User: Which surface of this Pseudodesulfovibrio cupin does the nanobody cover?

Target: MDDLFTHFSSGIIAQGNSIKDAKNLSWNPHPSNAGVSLKHLVTGSETDGRFSVHLVKLDAGAEIGEHVHENHWELHEVAGGDGVCLLEMGITSYGPGDINVLPENIKHYIKAGENGLLLMAKFIPALL

Starting nanobody: QVQLVESGGGLVQAGGSLRLSCAASGATGSFGVMTWFRQAPGKEREFVAAVPRSGDQKTYLPSVKGRFTISRDNAKNTVYLQMSSLKPEDTAVYYCGGFGYDDDDDDSSTFYWGQGTQVTVSS

Folding the sequences together gives this model.
């Protein structure tokens, strides 16, 4: 299936006068959440700590359990699949094209549906 | 320590109804979003329903929408799942979960899981 998430995972990342190819970047298993993999497209070392950008792939039924990134805003852009994001005070259903803005210090829990969940996640400042 | 305790599970025939309850025990001020999940034998745990503290914007797994209703009683810190038109495919252990505040300091919350209650729907 040719989709936008696949394109982001193998596309060009340009920054000023340099270029890197995302296909040469590694997929990294999440250290504590089975069925979750990340590709770090843009890191804090490249942005002077200002932000970072990651592809996040959750297999069908996988989850990223309750967590918080203290002092980081997160932006989730859904590129594919389905799922839900449970917040302390609200619920967001995820489907392709949906965007969720997570202010700093907000605990959240992400559960992929039966089609898995494909996100671009951005952190402000950088997660590193 | 806050604990979520489910009740109301059991054996029921297809087409029947069952009401699950999940009550907080221990010291807590309130719960934010409360949820139900389920896990059938040999399958991954799946989301079933969620309700925020306001009671608005309830969310359901598509296959249970119209058959299951989530509700809550904030005064009792209790969430309910009314299940109707039950099918053998609904057979699972049902878990409640939610964001709760478990001490005198209301500035932080933790996501708590219950132990689960078995629902078996006979054909």
């Amino acid at each position: 299936m040719d989709d936008l998430f696949t394109h982001f995972s193998s596309g060009i990342i340009a920054q000023g006068n340099s270029i890197k190819d995302a296909k040469n970047l590694s997929w990294n298993p999440h250290p504590s959440n089975a069925g979750v993999s990340l590709k770090h497209l843009v890191t804090g070392s490249e942005t002077d700590g200002r932000f970072s950008v990651h592809l996040v792939k959750l297999d069908a039924g996988a989850e990223i359990g309750e967590h918080v990134h203290e002092n980081h805003w997160e932006l989730h852009e859904v590129a594919g699949g389905d799922g839900v994001c449970l917040l302390e005070m609200g619920i967001t259903s995820y489907g392709p094209g949906d965007i969720n803005v997570l202010p700093e210090n907000i605990k959240h829990y992400i559960k992929a549906g039966e089609n898995g969940l494909l996100l671009m996640a951005k952190f402000i400042p950088a997660l590193l | 320590q806050v604990q979520l305790v489910e009740s109301g599970g059991g054996l029921v025939q297809a087409g029947g109804s069952l009401r699950l309850s999940c009550a907080a025990s221990g010291a807590t001020g309130s719960f934010g979003v409360m949820t139900w999940f389920r896990q059938a034998p040999g399958k991954e745990r799946e989301f079933v329903a969620a309700v925020p503290r306001s009671g608005d914007q309830k969310t359901y797994l598509p296959s249970v929408k119209g058959r299951f209703t989530i509700s809550r009683d904030n005064a009792k810190n209790t969430v309910y799942l009314q299940m109707s038109s039950l099918k053998p495919e609904d057979t699972a252990v049902y878990y409640c979960g939610g964001f709760g505040y478990d001490d005198d300091d209301d500035d932080s919350s933790t996501f708590y899981w219950g132990q689960g209650t078995q629902v078996t729907v006979s054909s």

Model: It covers strands bearing target V84, L86, I91 and Y109, and loops bearing E66, L87 to G90 and K107. At the edge, binder R45 forms a salt bridge with target E63. Every structure and outcome here is computed, with nothing measured. Numbering is sequential along each chain, without an antibody scheme, and the template is the best design so far.

User: In CDR3, binder S109 touches target E88 and bonds to K107 through its backbone, T110 grazes E66 and K107, and F111 packs against E66, L86 and Y109. How do S109→Y, T110→D and F111→V alter the interaction?

Model: The predicted interaction is greatly diminished, with no reliable pose. Tyrosine may crowd the loop, and aspartate may repel target E66.

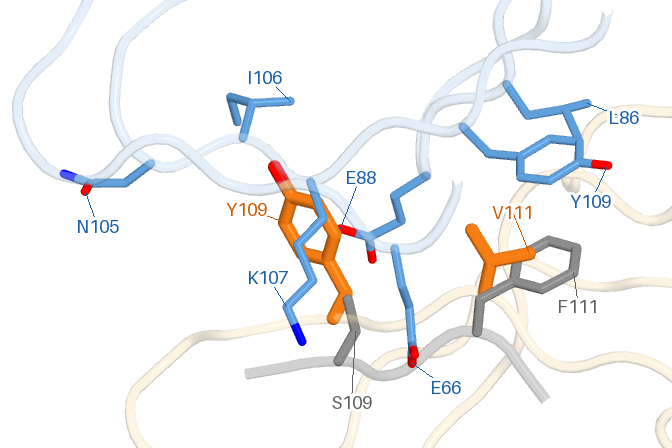
S109→Y and F111→V near target E66, E88 and K107, with old side chains gray, new ones orange and target residues blue. Each close-up shows one of several predicted models, with close polar atoms joined by dashes; a bond that most other predictions lack is treated as absent in the text.

User: Binder R53 has no steady contact, F99 lies against target E66, L86 to E88, K107 and H108, and F111 is as before. Is binding worse after R53→A, F99→W and F111→I?

Model: No, it is predicted to be far better, and this becomes the template. Binder W99 hydrogen-bonds to the backbone of target L87, while T110 and the I111 backbone bond to E66. A53 makes no steady contact. Tryptophan's ring NH, which phenylalanine lacks, plausibly helps, though the trial isolates no substitution.

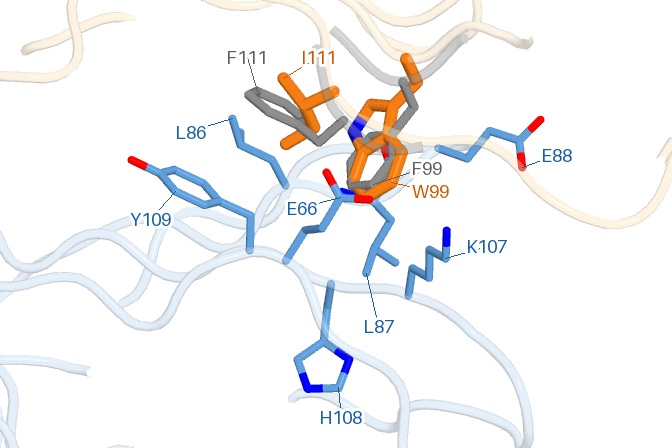
F99→W and F111→I beside target E66, L87 and Y109.

User: Binder P52 rests on target I91, W99 bonds to L87, and I111 touches E66 and Y109. Is the P52→S, W99→I, I111→F variant worse than the template?

Model: Yes, far worse in the prediction, and no convincing complex emerges. Isoleucine at 99 lacks both the broad ring and its hydrogen-bond donor, a possible cause.

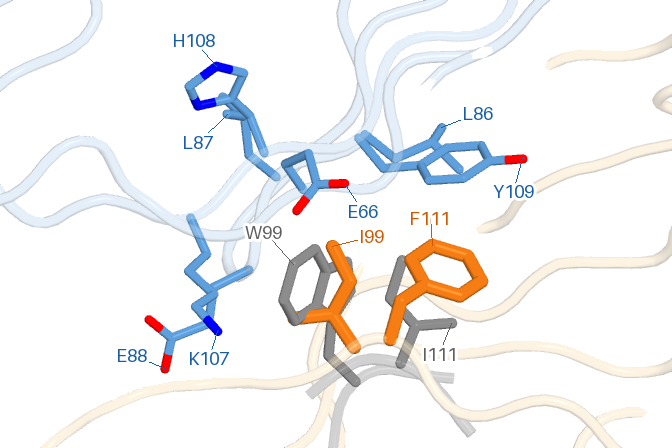
W99→I and I111→F near target E66, L87 and Y109.

User: Binder G32 brushes target E88, P52 packs against I91, and Y101 hydrogen-bonds to E88. Give a verdict on G32→M, P52→E and Y101→F.

Model: Much looser, as modelled, with no dependable placement. Phenylalanine lacks tyrosine's hydroxyl, and glutamate may sit poorly beside nonpolar target I91.

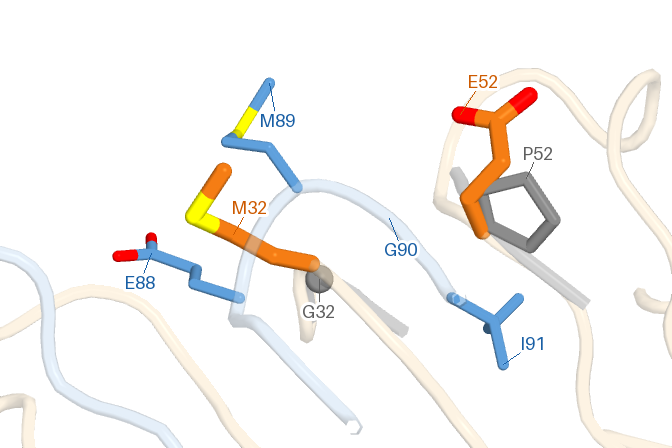
P52→E and G32→M, laid onto the earlier pose near target E88 and I91.

User: Binder Y101 and S109 hydrogen-bond to target E88, and T110 to E66. Do Y101→P, S109→L and T110→M improve affinity?

Model: No, predicted affinity drops sharply. Binder P101 and L109 lose steady contact, and M110 merely rests against target E66. Removing hydroxyls that suit these glutamates probably contributes.

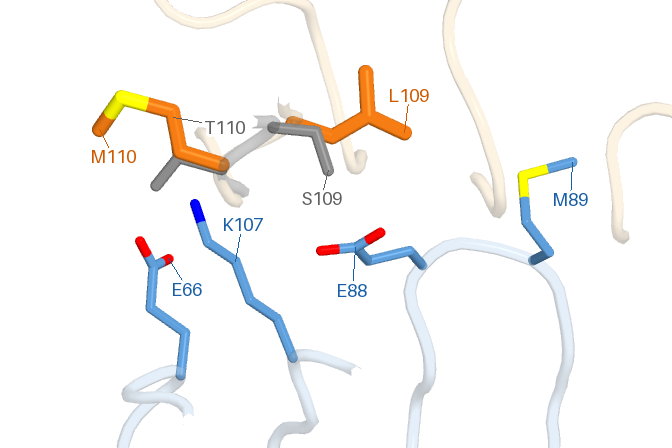
S109→L and T110→M near target E66, E88 and K107.

User: Binder V33 lies along target E88 to I91, pairing backbones with E88. W99 bonds to L87, and Y101 to E88. Which way do V33→I, W99→F and Y101→R move binding?

Model: Steeply downward, by prediction, leaving the pose uncertain. Phenylalanine gives up the ring NH, and isoleucine may crowd the target loop.

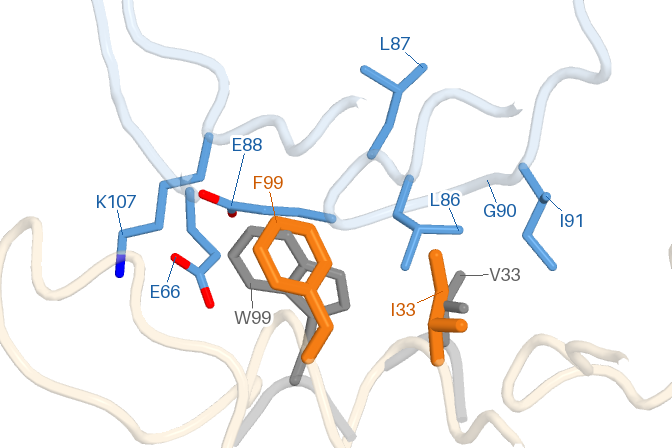
W99→F and V33→I near target L87, E88 and I91.

User: Binder Q57 skims target I91, W99 bonds to L87, and I111 packs against Y109. How do Q57→I, W99→Y and I111→Q alter the interaction?

Model: The computed interaction is much diminished, without a trustworthy pose. Tyrosine places its donor differently from tryptophan, and glutamine may pack less well against target Y109.

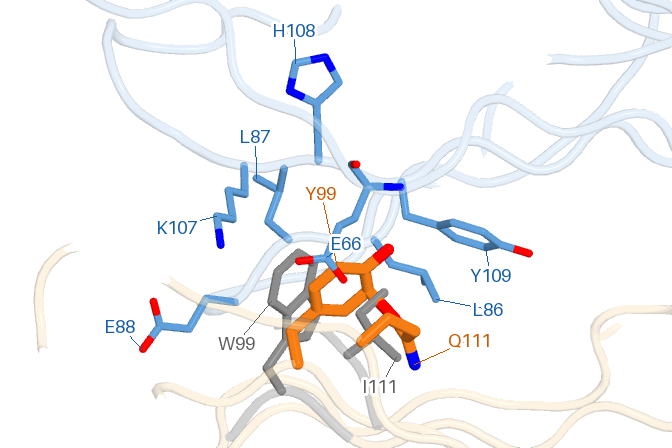
W99→Y and I111→Q, laid onto the earlier pose near target L87 and Y109.

User: Binder G32 and T35 lightly touch target E88 and L86 respectively, and S109 bonds to E88 and K107. Is binding worse after G32→Y, T35→I and S109→G?

Model: Yes, it is expected to be much worse, and the nanobody finds no clear placement. Tyrosine may not fit at 32, while glycine removes a hydroxyl and could make CDR3 floppier.

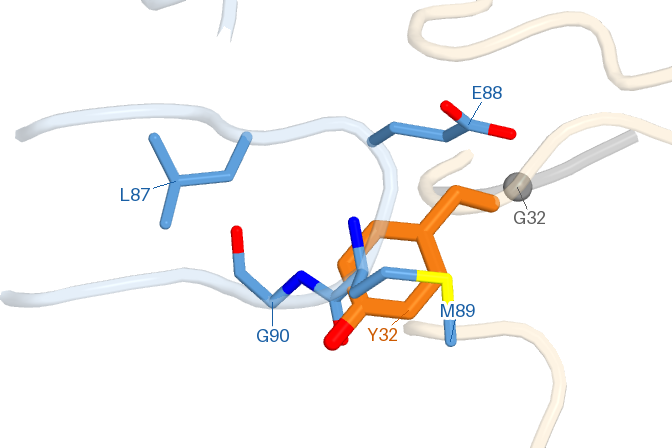
G32→Y, laid onto the earlier pose near target L87 to G90.

User: Binder V33 lines target E88 to I91, P52 touches I91, and Y101 bonds to E88. Is the V33→T, P52→S, Y101→W variant worse than the template?

Model: No, it is predicted to be better and becomes the template. Binder T33 hydrogen-bonds along the target backbone from L87 to G90, and W101 packs against E88 and M89. S52 makes only light contact, but A53 now pairs backbones with M89, and T59 bonds to S93. Threonine adds a hydroxyl to valine's shape, which likely suits this loop, though the credit cannot be divided.

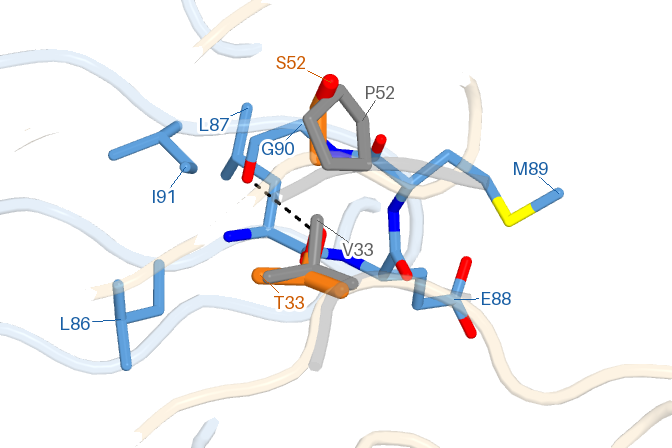
V33→T and P52→S beside target L87 to I91.

User: Binder S52 grazes target M89 to I91, T59 bonds to S93, and S108 brushes K107. Give a verdict on S52→G, T59→V and S108→N.

Model: About the same predicted binding, so the template stays. Binder G52 and N108 remain light contacts, and V59 packs against target I91 and S93. That packing may offset the lost hydrogen bond.

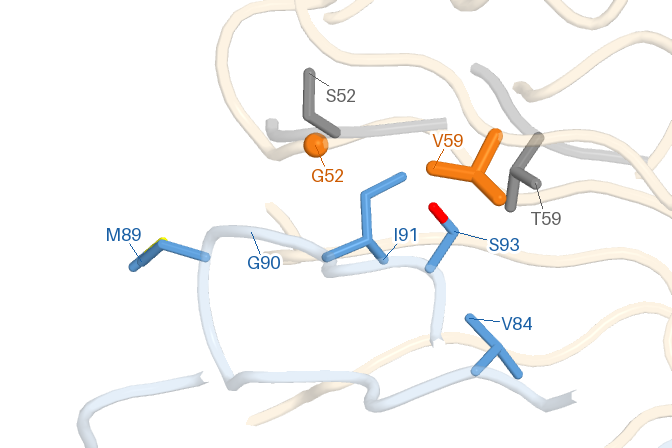
T59→V and S52→G near target M89, I91 and S93.

User: Binder A50 packs against target I91, S52 skims M89 to I91, and W99 sits among E66, L87, E88, K107 and H108. Do A50→S, S52→R and W99→R improve affinity?

Model: No, modelled affinity falls heavily, and no credible pose remains. Arginine may be too long at 52 and a poor replacement for the broad ring at 99.

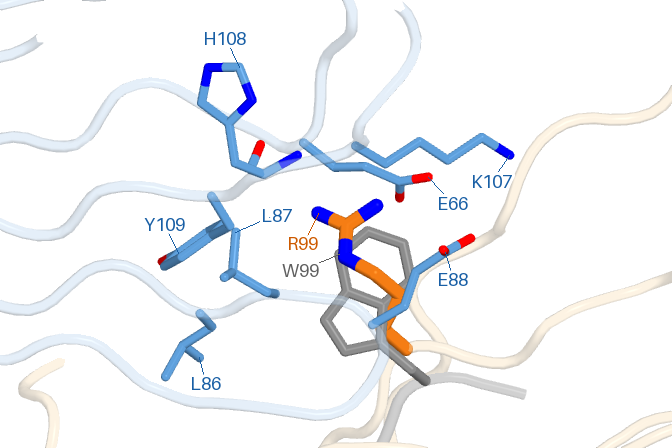
W99→R, laid onto the earlier pose near target E66, L87 and K107.

User: Binder T59 bonds to target S93, T110 and I111 bond to E66, and I111 also touches Y109. Which way do T59→A, T110→V and I111→E move binding?

Model: Far downward, in the prediction. Binder A59 makes only glancing contacts, V110 has no steady partner, and E111 sits near like-charged target E66. Repulsion and lost bonds to E66 are likely causes.

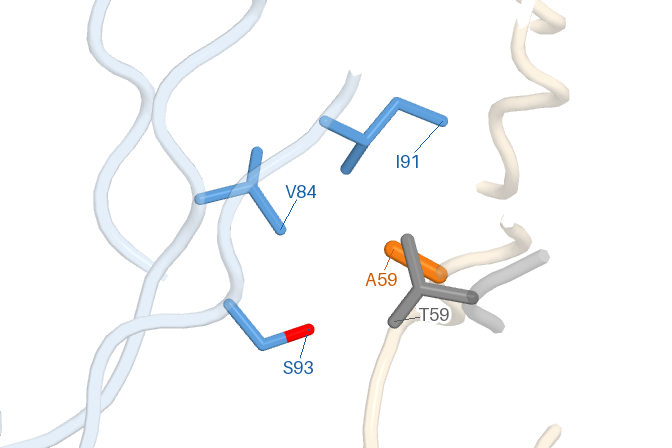
T59→A near target V84, I91 and S93.

User: Binder T33 bonds along target L87 to G90, while G32 and S52 graze that loop. How do G32→L, T33→E and S52→T alter the interaction?

Model: The expected interaction is severely diminished, with the pose unresolved. Glutamate cannot donate hydrogen bonds as threonine does and may repel target E88. Leucine could add crowding.

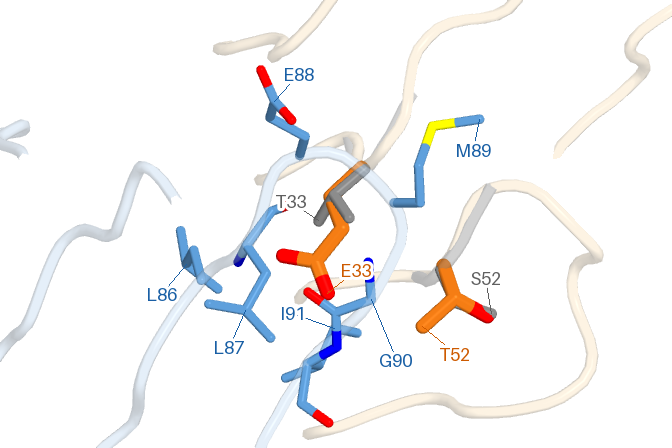
T33→E and S52→T, laid onto the earlier pose near target L87 to I91.

User: Binder T33 bonds to that same loop, A53 pairs with target M89, and W99 bonds to L87. Is binding worse after T33→V, A53→K and W99→F?

Model: Yes, it is computed to be far worse. Binder V33 keeps only its backbone bond and some packing, K53 loses steady contact, and F99 packs without bonding. S109 and T110 also lose hydrogen bonds, suggesting that CDR3 shifts.

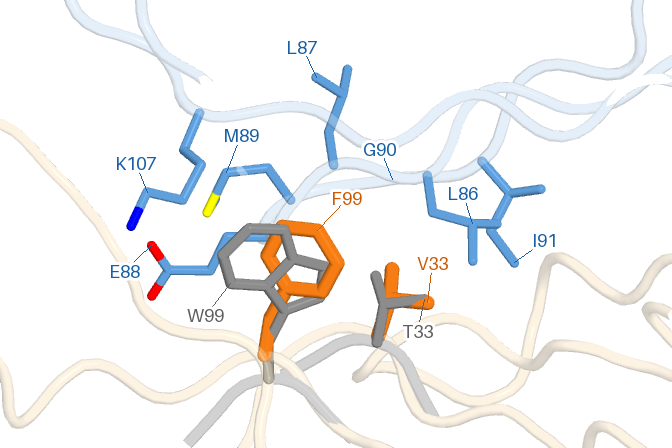
W99→F and T33→V near target L87, E88 and G90.

User: Binder T33 and W99 bond to the target loop's backbone, and S52 touches it lightly. Is the T33→V, S52→L, W99→F variant worse than the template?

Model: Yes, predicted binding is much worse. Binder V33 retains only packing against target I91, F99 makes no hydrogen bond, and L52 presses on M89 and G90 while A53 loses M89. Nonpolar packing apparently cannot replace the bonds to this loop.

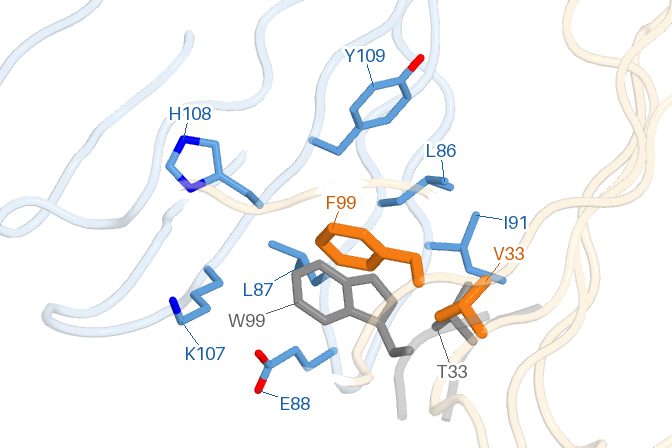
W99→F and T33→V near target L87, E88 and I91.

User: Which design is best overall, and what does this target want?

Model: The best carries V33→T, P52→S, R53→A, F99→W, Y101→W and F111→I. It is predicted to bind far better than the start, with moderate confidence in the interface.

Final nanobody: QVQLVESGGGLVQAGGSLRLSCAASGATGSFGTMTWFRQAPGKEREFVAAVSASGDQKTYLPSVKGRFTISRDNAKNTVYLQMSSLKPEDTAVYYCGGWGWDDDDDDSSTIYWGQGTQVTVSS

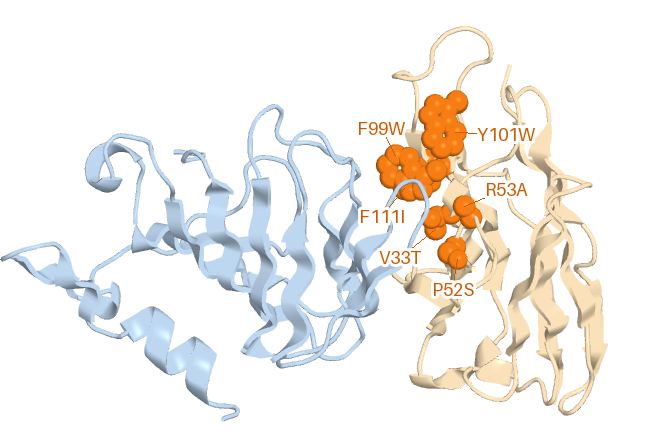
The whole final complex, with the target pale blue, the binder pale orange and changed side chains as orange spheres.

The predictions favor hydrogen bonds to the target's L87 to G90 backbone, from binder threonine 33, tryptophan 99 and the backbone of alanine 53, with tryptophan 101 packed against E88 and M89. They favor small hydroxyl side chains at binder 109 and 110, facing target E88 and E66, and isoleucine at 111 against Y109. Framework F37, R45 and F47 hold their contacts from start to final design, and binder 59 accepts threonine or valine.

They disfavor bulk at binder 32 and 52, acidic side chains near target E66 or E88, and replacing tryptophan 99. Because substitutions always come in groups, each preference is an inference.